User: The target is the mannitol-specific EIIA component of the PTS system. How does this 64-residue minibinder sit on it?

Target sequence: MITELLTEERIAVVDDVSDWQSAIALAVAPLIADGTVRESYLQAIIESTFSNGPYYVLAPGIAMPHARPETGVNQNGLAFLLVKNGVNFPDQADPVKLHFLLAARDPHQHIALITQLSELFCSETDLDALFNANDVAEVLKVISRY

Starting design: MSPIDFFVEFLKKNLKEVDVRLANGGFRVEVWVIDRDGRRMLLFPLESDNAKEYAKAIREKLAQ

The predicted pose of the binder on its target:
């Protein structure tokens, strides 16, 4: 139930960010603030991106930033950031607008969270609604069905 | 059912093509898909010391 993890406090909508590192930092900030993840998790995602490229870009405009659980996950968590005007990630032709920040305590929970998110990702209507959302309330309306 | 069982059942029900790959020297499993609307996406970027075992399990269950 991604609705249970992806609460209003963990959803952000902004027009612009300065770079992809800032997008990830903004997306993860509520999870750091409540102790769901440590600051080391943010650093691990950034370092992994430099080392491996943005392997978590799932499709044009959609990313699922994450790193290994042992780098800083205390509890399972999800956070979401919409950057309305998009932000460029390395080696990607399309700017990323939808950021699903994923924090799983272990690989089994990682697989479970991905499976739940995949139901959303396979809904063209719901993805279009997210791409066109203007505020947190519109995002929550989509998420609440999951 | 295990988390892998649920994921494989989702893949079989909803997706047109599934390609399970290993990357990062065998430490990342990737599941690339084409959905029923023809969209290509990466559903399963998981880094793990056990990535090879996850890839094998997913492939075996997809073949059933």
């Amino acid at each position: 139930m991604i609705t249970e993890l992806l609460t209003e406090e963990r959803i952000a909508v902004v027009d612009d960010v300065s770079d992809w590192q800032s997008a990830i930092a903004l997306a993860v900030a509520p999870l750091i603030a409540d102790g769901t993840v440590r600051e080391s998790y943010l650093q691990a995602i950034i370092e992994s991106t430099f080392s491996n490229g943005p392997y978590y870009v799932l499709a044009p405009g959609i990313a699922m930033p994450h790193a290994r659980p042992e780098t800083g996950v205390n509890q399972n968590g999800l956070a979401f950031l919409l950057v309305k005007n998009g932000v460029n990630f390395p080696d990607q032709a399309d700017p990323v607008k939808l950021h699903f920040l994923l924090a799983a305590r272990d690989p089994h929970q990682h697989i479970a969270l991905i499976t739940q998110l995949s139901e959303l990702f396979c809904s063209e209507t719901d993805l279009d609604a997210l791409f066109n959302a203007n505020d947190v309330a519109e995002v929550l309306k989509v998420i609440s069905r999951y | 059912m295990s988390p892998i069982d649920f994921f494989v059942e989702f893949l079989k029900k909803n997706l047109k093509e599934v390609d399970v790959r290993l990357a990062n020297g065998g430490f990342r499993v990737e599941v690339w898909v084409i959905d029923r609307d023809g969209r290509r996406m990466l559903l399963f970027p998981l880094e793990s010391d056990n990535a090879k075992e996850y890839a094998k399990a997913i492939r075996e269950k997809l073949a059933q």

Advisor: Every structure and binding change here is computed by a model, and none is measured. The binder's first helix lays P3, I4, F7 and F10 along a helical stretch of the target from H108 to C122. On the binder's third strand, L42 makes a backbone hydrogen bond with target L58, P45 nestles against target Y55, L58, M64 and H66, and neighbouring hydrophobic side chains cover target I111, I114 and F121. Binder D49 forms a salt bridge with target R68, while binder D37 and R39 lie near target E124.

User: What happens in the first round, with F10D, R28K and L42G?

Advisor: The variant ranks lower than the start, and the model cannot place it reliably. Binder F10 covered target S118, E119 and C122, R28 rested on target Y55, and L42 on target L58. Removing two hydrophobic side chains and loosening a strand with glycine are plausible costs, though their effects cannot be separated.

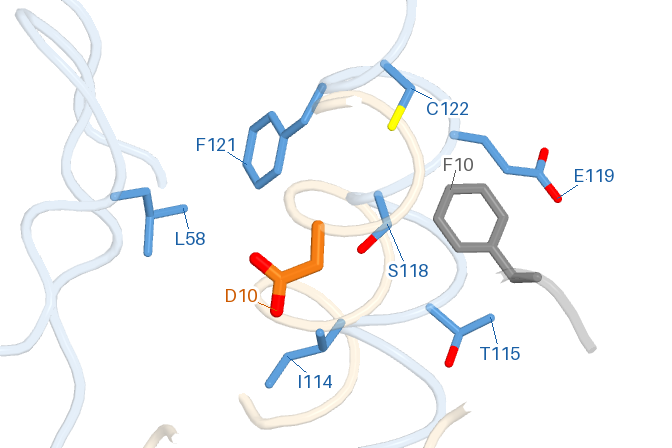
F10D, overlaid on the earlier pose near target S118, E119 and C122, with the old side chain gray, the new one orange and target residues blue. Here and below, any dashes link polar atoms that lie close in one sampled model; the text goes by what most predictions agree on, which may be fewer bonds.

User: What about P45N alone?

Advisor: Predicted binding is reduced. Proline fitted against target Y55, L58, M64 and H66, with its backbone hydrogen-bonded to target H66 and H110. Asparagine yields no dependable pose, but a compact nonpolar ring probably suits this niche better than a flexible polar amide.

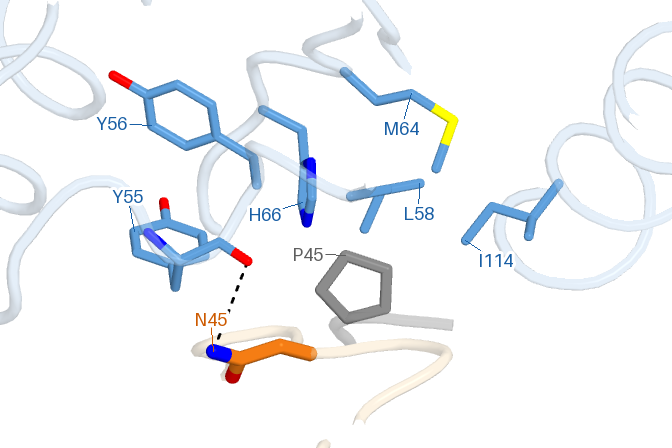
P45N beside target Y55, L58, M64 and H66.

User: And P3W?

Advisor: It comes out behind the start in the prediction. Proline, at the beginning of the binder's first helix, touched target H108 and I111. Tryptophan may be too bulky there, although its placement is too uncertain to confirm that.

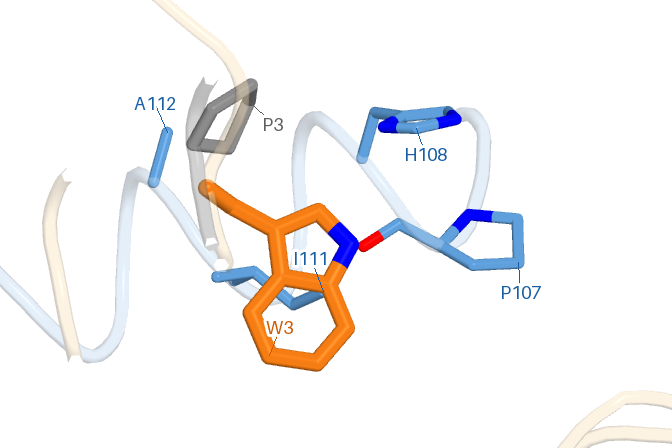
P3W, overlaid on the earlier pose near target H108 and I111.

User: How does L42P fare?

Advisor: Computed binding goes down. Leucine met target L58 through both its side chain and its backbone. The variant has no trustworthy pose, but proline lacks a backbone NH and fits poorly in strands, so it likely disturbs that pairing.

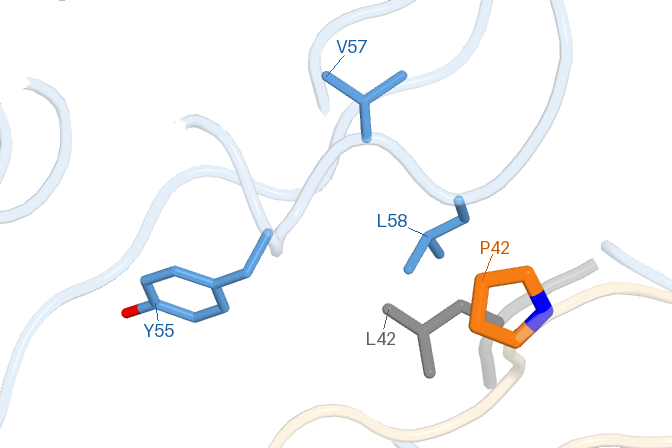
L42P beside target V57 and L58.

User: What do R39D and E47V do together?

Advisor: They are expected to hurt. On the third strand, R39 leaned on target E124, while E47 hydrogen-bonded to target N52 and touched target Y55. The new contacts are unresolved, but aspartate could repel E124, and valine's side chain cannot hydrogen-bond.

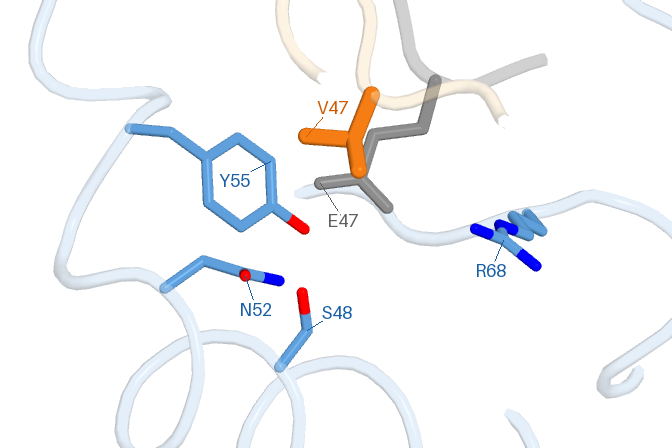
E47V near target N52, Y55 and R68.

User: How about I4L, R39S and D49E?

Advisor: This combination ranks below the start, with no clear binding position. Originally I4 touched target I111, R39 met target E124, and D49 paired with target R68. Losing a positive charge near E124 or lengthening the salt-bridging side chain might matter, but no replacement is isolated.

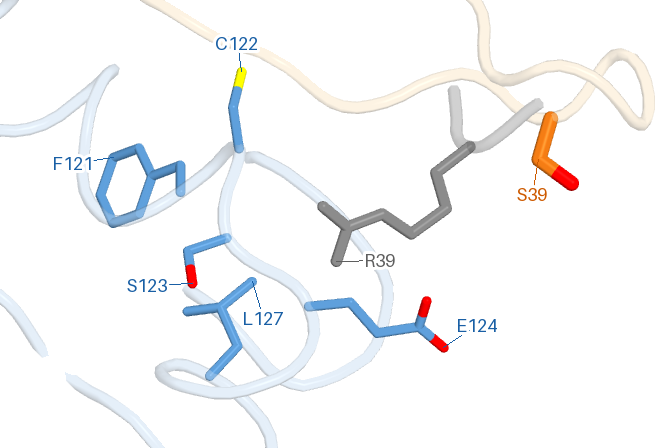
R39S, overlaid on the earlier pose near target F121 and E124.

User: And P3D, M41I and E47D?

Advisor: Predicted binding drops, so the start is still the best design so far. Binder P3 lay against target H108 and I111, M41 against target A59 and F121, and E47 reached target N52 and Y55. Without a reliable pose, I can only suggest that a charge beside I111, a branched side chain at 41 or a shorter reach at 47 fits poorly.

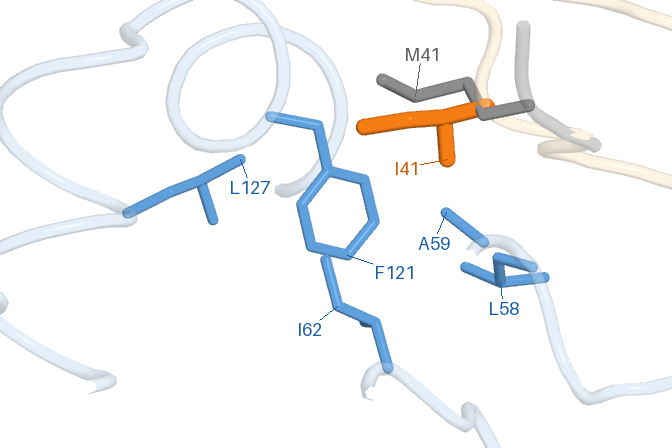
M41I near target A59, I62 and F121.

User: What does D35K do?

Advisor: It ranks far higher and becomes the best design so far. Aspartate, on the binder's second strand, had no consistent contact with the target. Lysine forms a salt bridge with target E124, hydrogen-bonds to the backbone of target F121 and lies against target C122. Its length and positive charge appear to suit this acidic spot, outweighing a lost contact between binder P45 and target Y55.

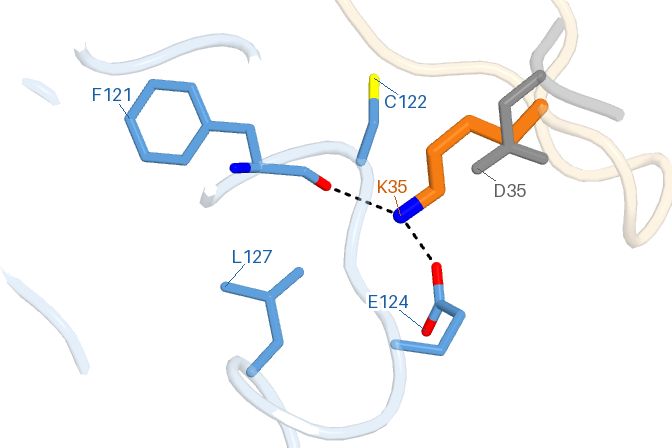
D35K beside target F121, C122 and E124.

User: With K35 carried forward, what about F6K?

Advisor: Predicted binding is essentially unchanged, and the replacement is not kept. Both side chains only graze target T115 from the first helix, which probably explains why such different chemistry matters so little.

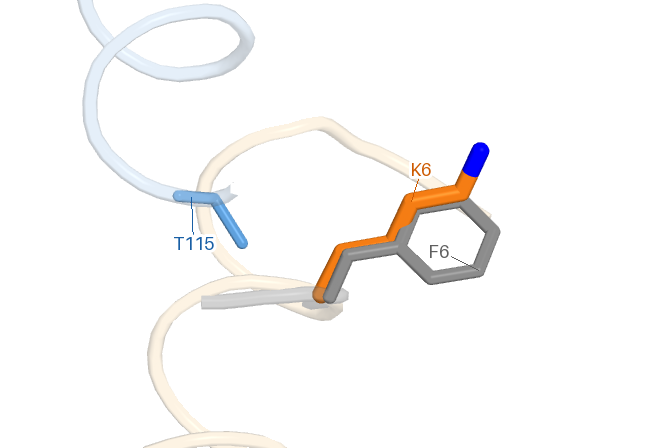
F6K near target T115.

User: How do F7V, L43V and E47M fare?

Advisor: They come out far behind the best design so far, and the predicted placement becomes uncertain. Binder F7 covered target T115, L43 met target F121, and E47 touched target Y55. The smaller valines may leave gaps under both helix and strand, though methionine could contribute too.

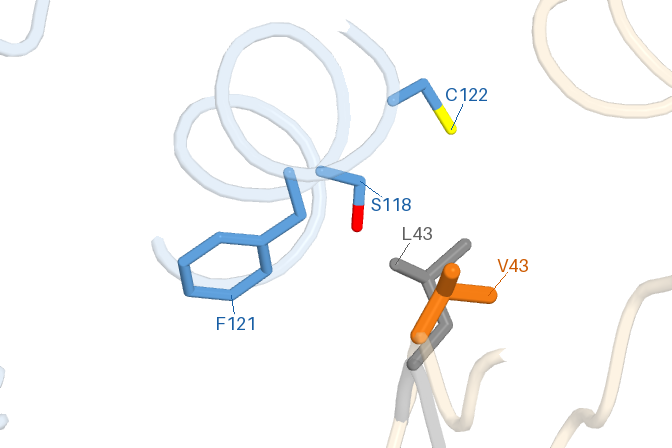
L43V near target S118, F121 and C122.

User: What about F10Y, K35E and Y54R?

Advisor: Computed binding falls sharply, with no dependable pose. Glutamate reverses the charge that paired with target E124, so repulsion is plausible. The round also adds a hydroxyl where F10 covered target S118, E119 and C122, and a charge where Y54, on the second helix, covered target P107 and I111. Any of these could share the cost.

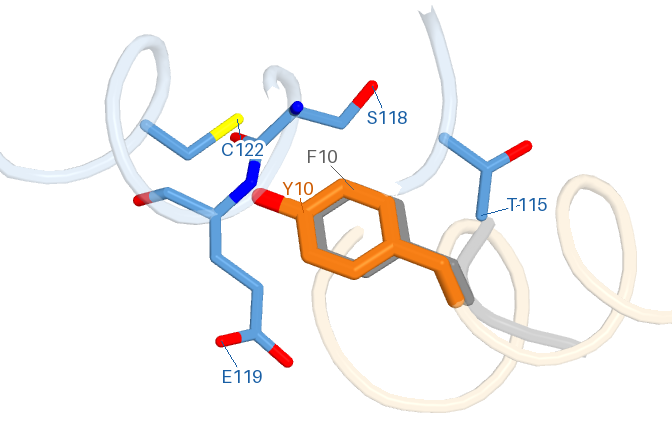
F10Y, overlaid on the earlier pose near target S118, E119 and C122.

User: And L46F with E47P?

Advisor: The pair ranks far lower. Phenylalanine keeps leucine's contacts with target P107 and H110 but loses target I111. Proline gives up target Y55 and only brushes target R68. The salt bridge from binder K35 to target E124 and the backbone hydrogen bond from binder P45 to target H110 also disappear, suggesting that changes at this end of the strand shift the wider interface.

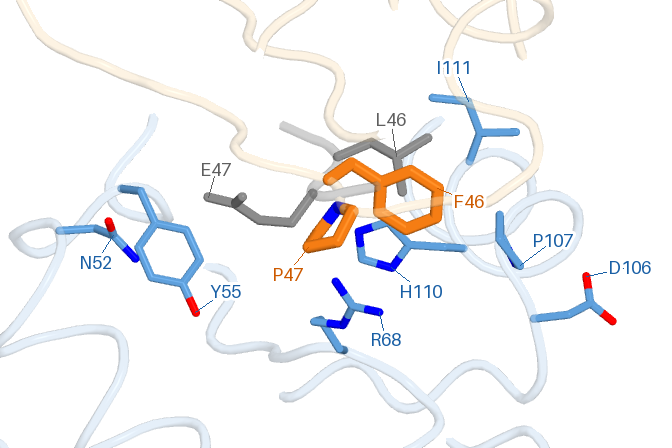
L46F and E47P near target Y55, R68, P107, H110 and I111.

User: What comes of D49E and Y54N?

Advisor: Predicted binding is greatly reduced. Glutamate keeps the charge of the binder's loop aspartate yet loses the salt bridge to target R68, so geometry seems to matter. Asparagine scarcely reaches target I111, whereas tyrosine's ring covered both it and target P107. Binder P45 also loses its hydrogen bond to target H110. Either replacement could be the main cause.

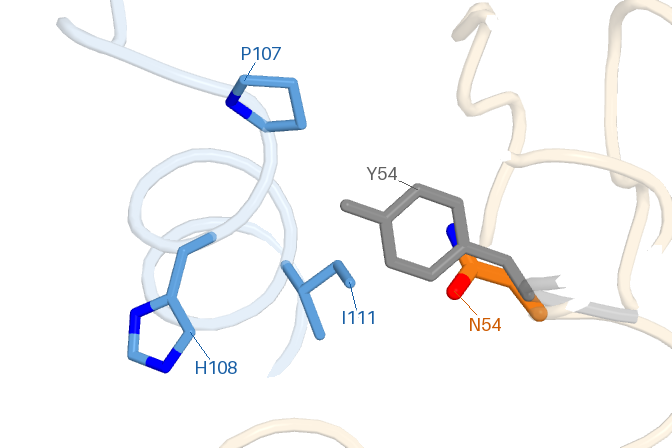
Y54N near target P107 and I111.

User: How about L15V and D37S?

Advisor: Computed binding goes up, making this the best design so far. Both positions are in binder loops. Aspartate held a negative charge close to target E124, whereas serine touches that residue and hydrogen-bonds to it. Valine retains little of leucine's contact with target C122. Elsewhere, binder M41 gains target I62 and binder E47 slips off target Y55. Relief of repulsion is the likeliest explanation, although serine is not tested alone.

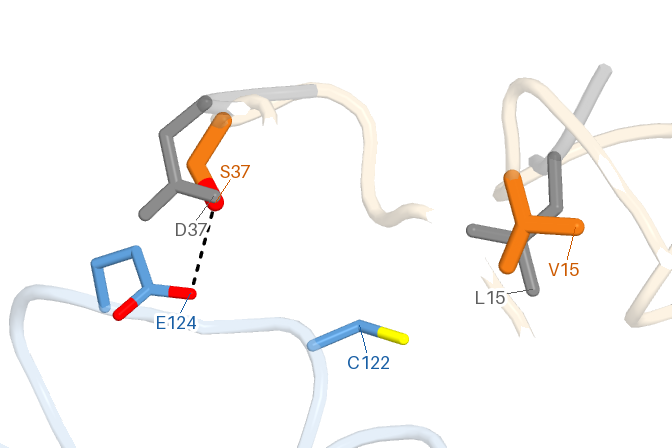
D37S and L15V near target C122 and E124.

User: Building on that design, what do R40L, F44I and E47S do?

Advisor: They are expected to hurt considerably. All lie on the third strand. Leucine gains target L58 and F121 where arginine only skimmed target A59, but isoleucine keeps only target I111, losing target I114. Serine loses a faint contact with target Y55. Although binder F7 gains target I111, binder K35 and R39 lose their salt bridges to target E124, and binder M41 leaves target A59. The added hydrophobic contact apparently cannot offset those losses.

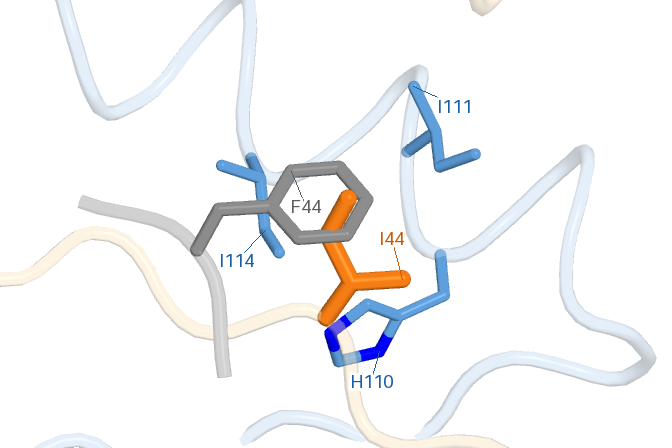
F44I near target H110, I111 and I114, with the old binder overlaid on the new pose.

User: What about I4L, F27K and F44L?

Advisor: This variant comes out ahead in the prediction, and all three replacements carry forward. Each keeps its partners: L4 touches target I111, K27 on the second strand grazes target R68, and L44 covers target I111 and I114. Binder P3 gains target A112 and F7 gains target I111, while M41 loses target I62. The first helix may settle more closely, but the contacts do not reveal which replacement helps.

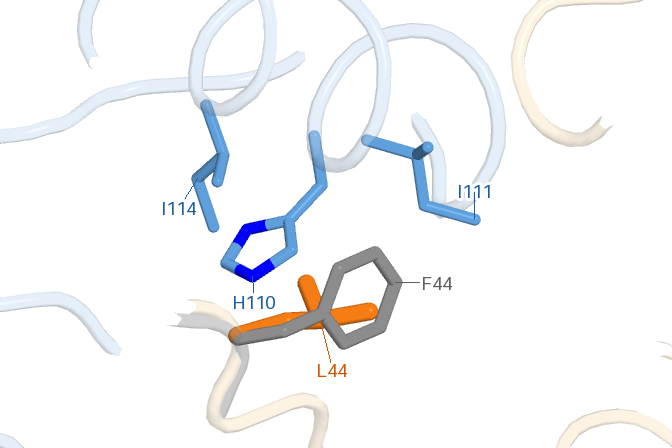
F44L near target H110, I111 and I114.

User: And K35R?

Advisor: It ranks about level with the best design so far, so lysine stays. Arginine makes the same contacts with target F121, C122 and E124, suggesting that either long, positive side chain serves.

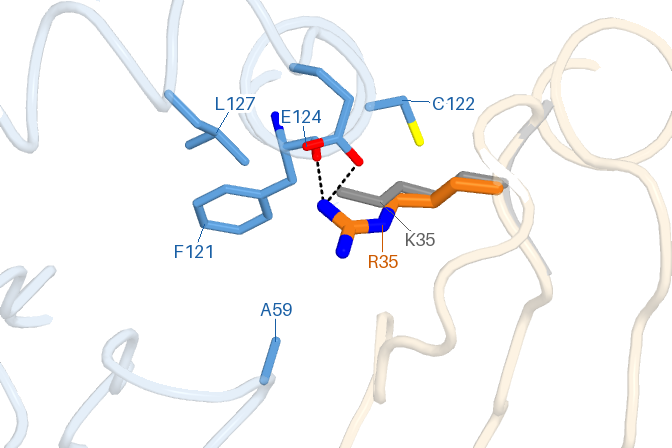
K35R beside target F121, C122 and E124.

User: Which design is best overall?

Advisor: It carries I4L, L15V, F27K, D35K, D37S and F44L, and its predicted binding is far better than the start's.

Final design: MSPLDFFVEFLKKNVKEVDVRLANGGKRVEVWVIKRSGRRMLLLPLESDNAKEYAKAIREKLAQ

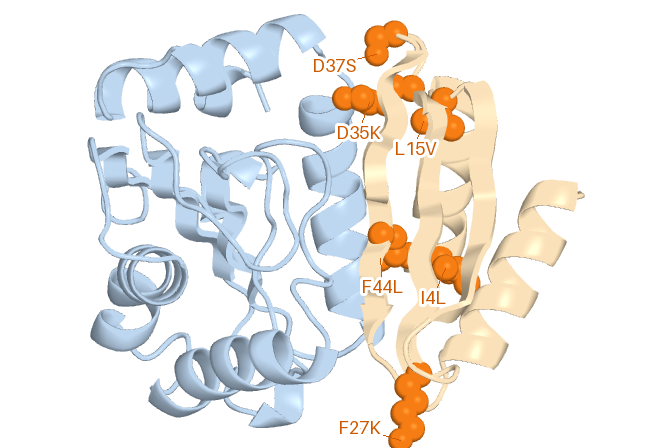
The whole final complex, with the target pale blue, the binder pale orange and side chains that differ from the start as orange spheres.

User: What does this target want from a binder?

Advisor: The predictions most clearly favor a long, positive side chain at binder position 35, reaching target E124 and the backbone of target F121. The best design surrounds that glutamate with a small, neutral hydrogen-bonding residue at 37 and arginine at 39. Acidic residues are best avoided there.

Along the binder's third strand, the predictions favor L42 paired with target L58, and P45 against target M64 and H66. Proline at 42 and asparagine at 45 each rank lower, as does tryptophan in place of the compact P3.

The remaining preferences rest on combined replacements and are less certain. Hydrophobic side chains at binder 41, 43, 44 and 46 cover target F121, I114 and I111, with leucine or phenylalanine at 44 reaching I114 where isoleucine does not. Aromatic rings at binder 7, 10 and 54 cover the target's helical face, and aspartate at 49 pairs with target R68. The predictions favor keeping that salt bridge and avoiding small or charged substitutes for those rings.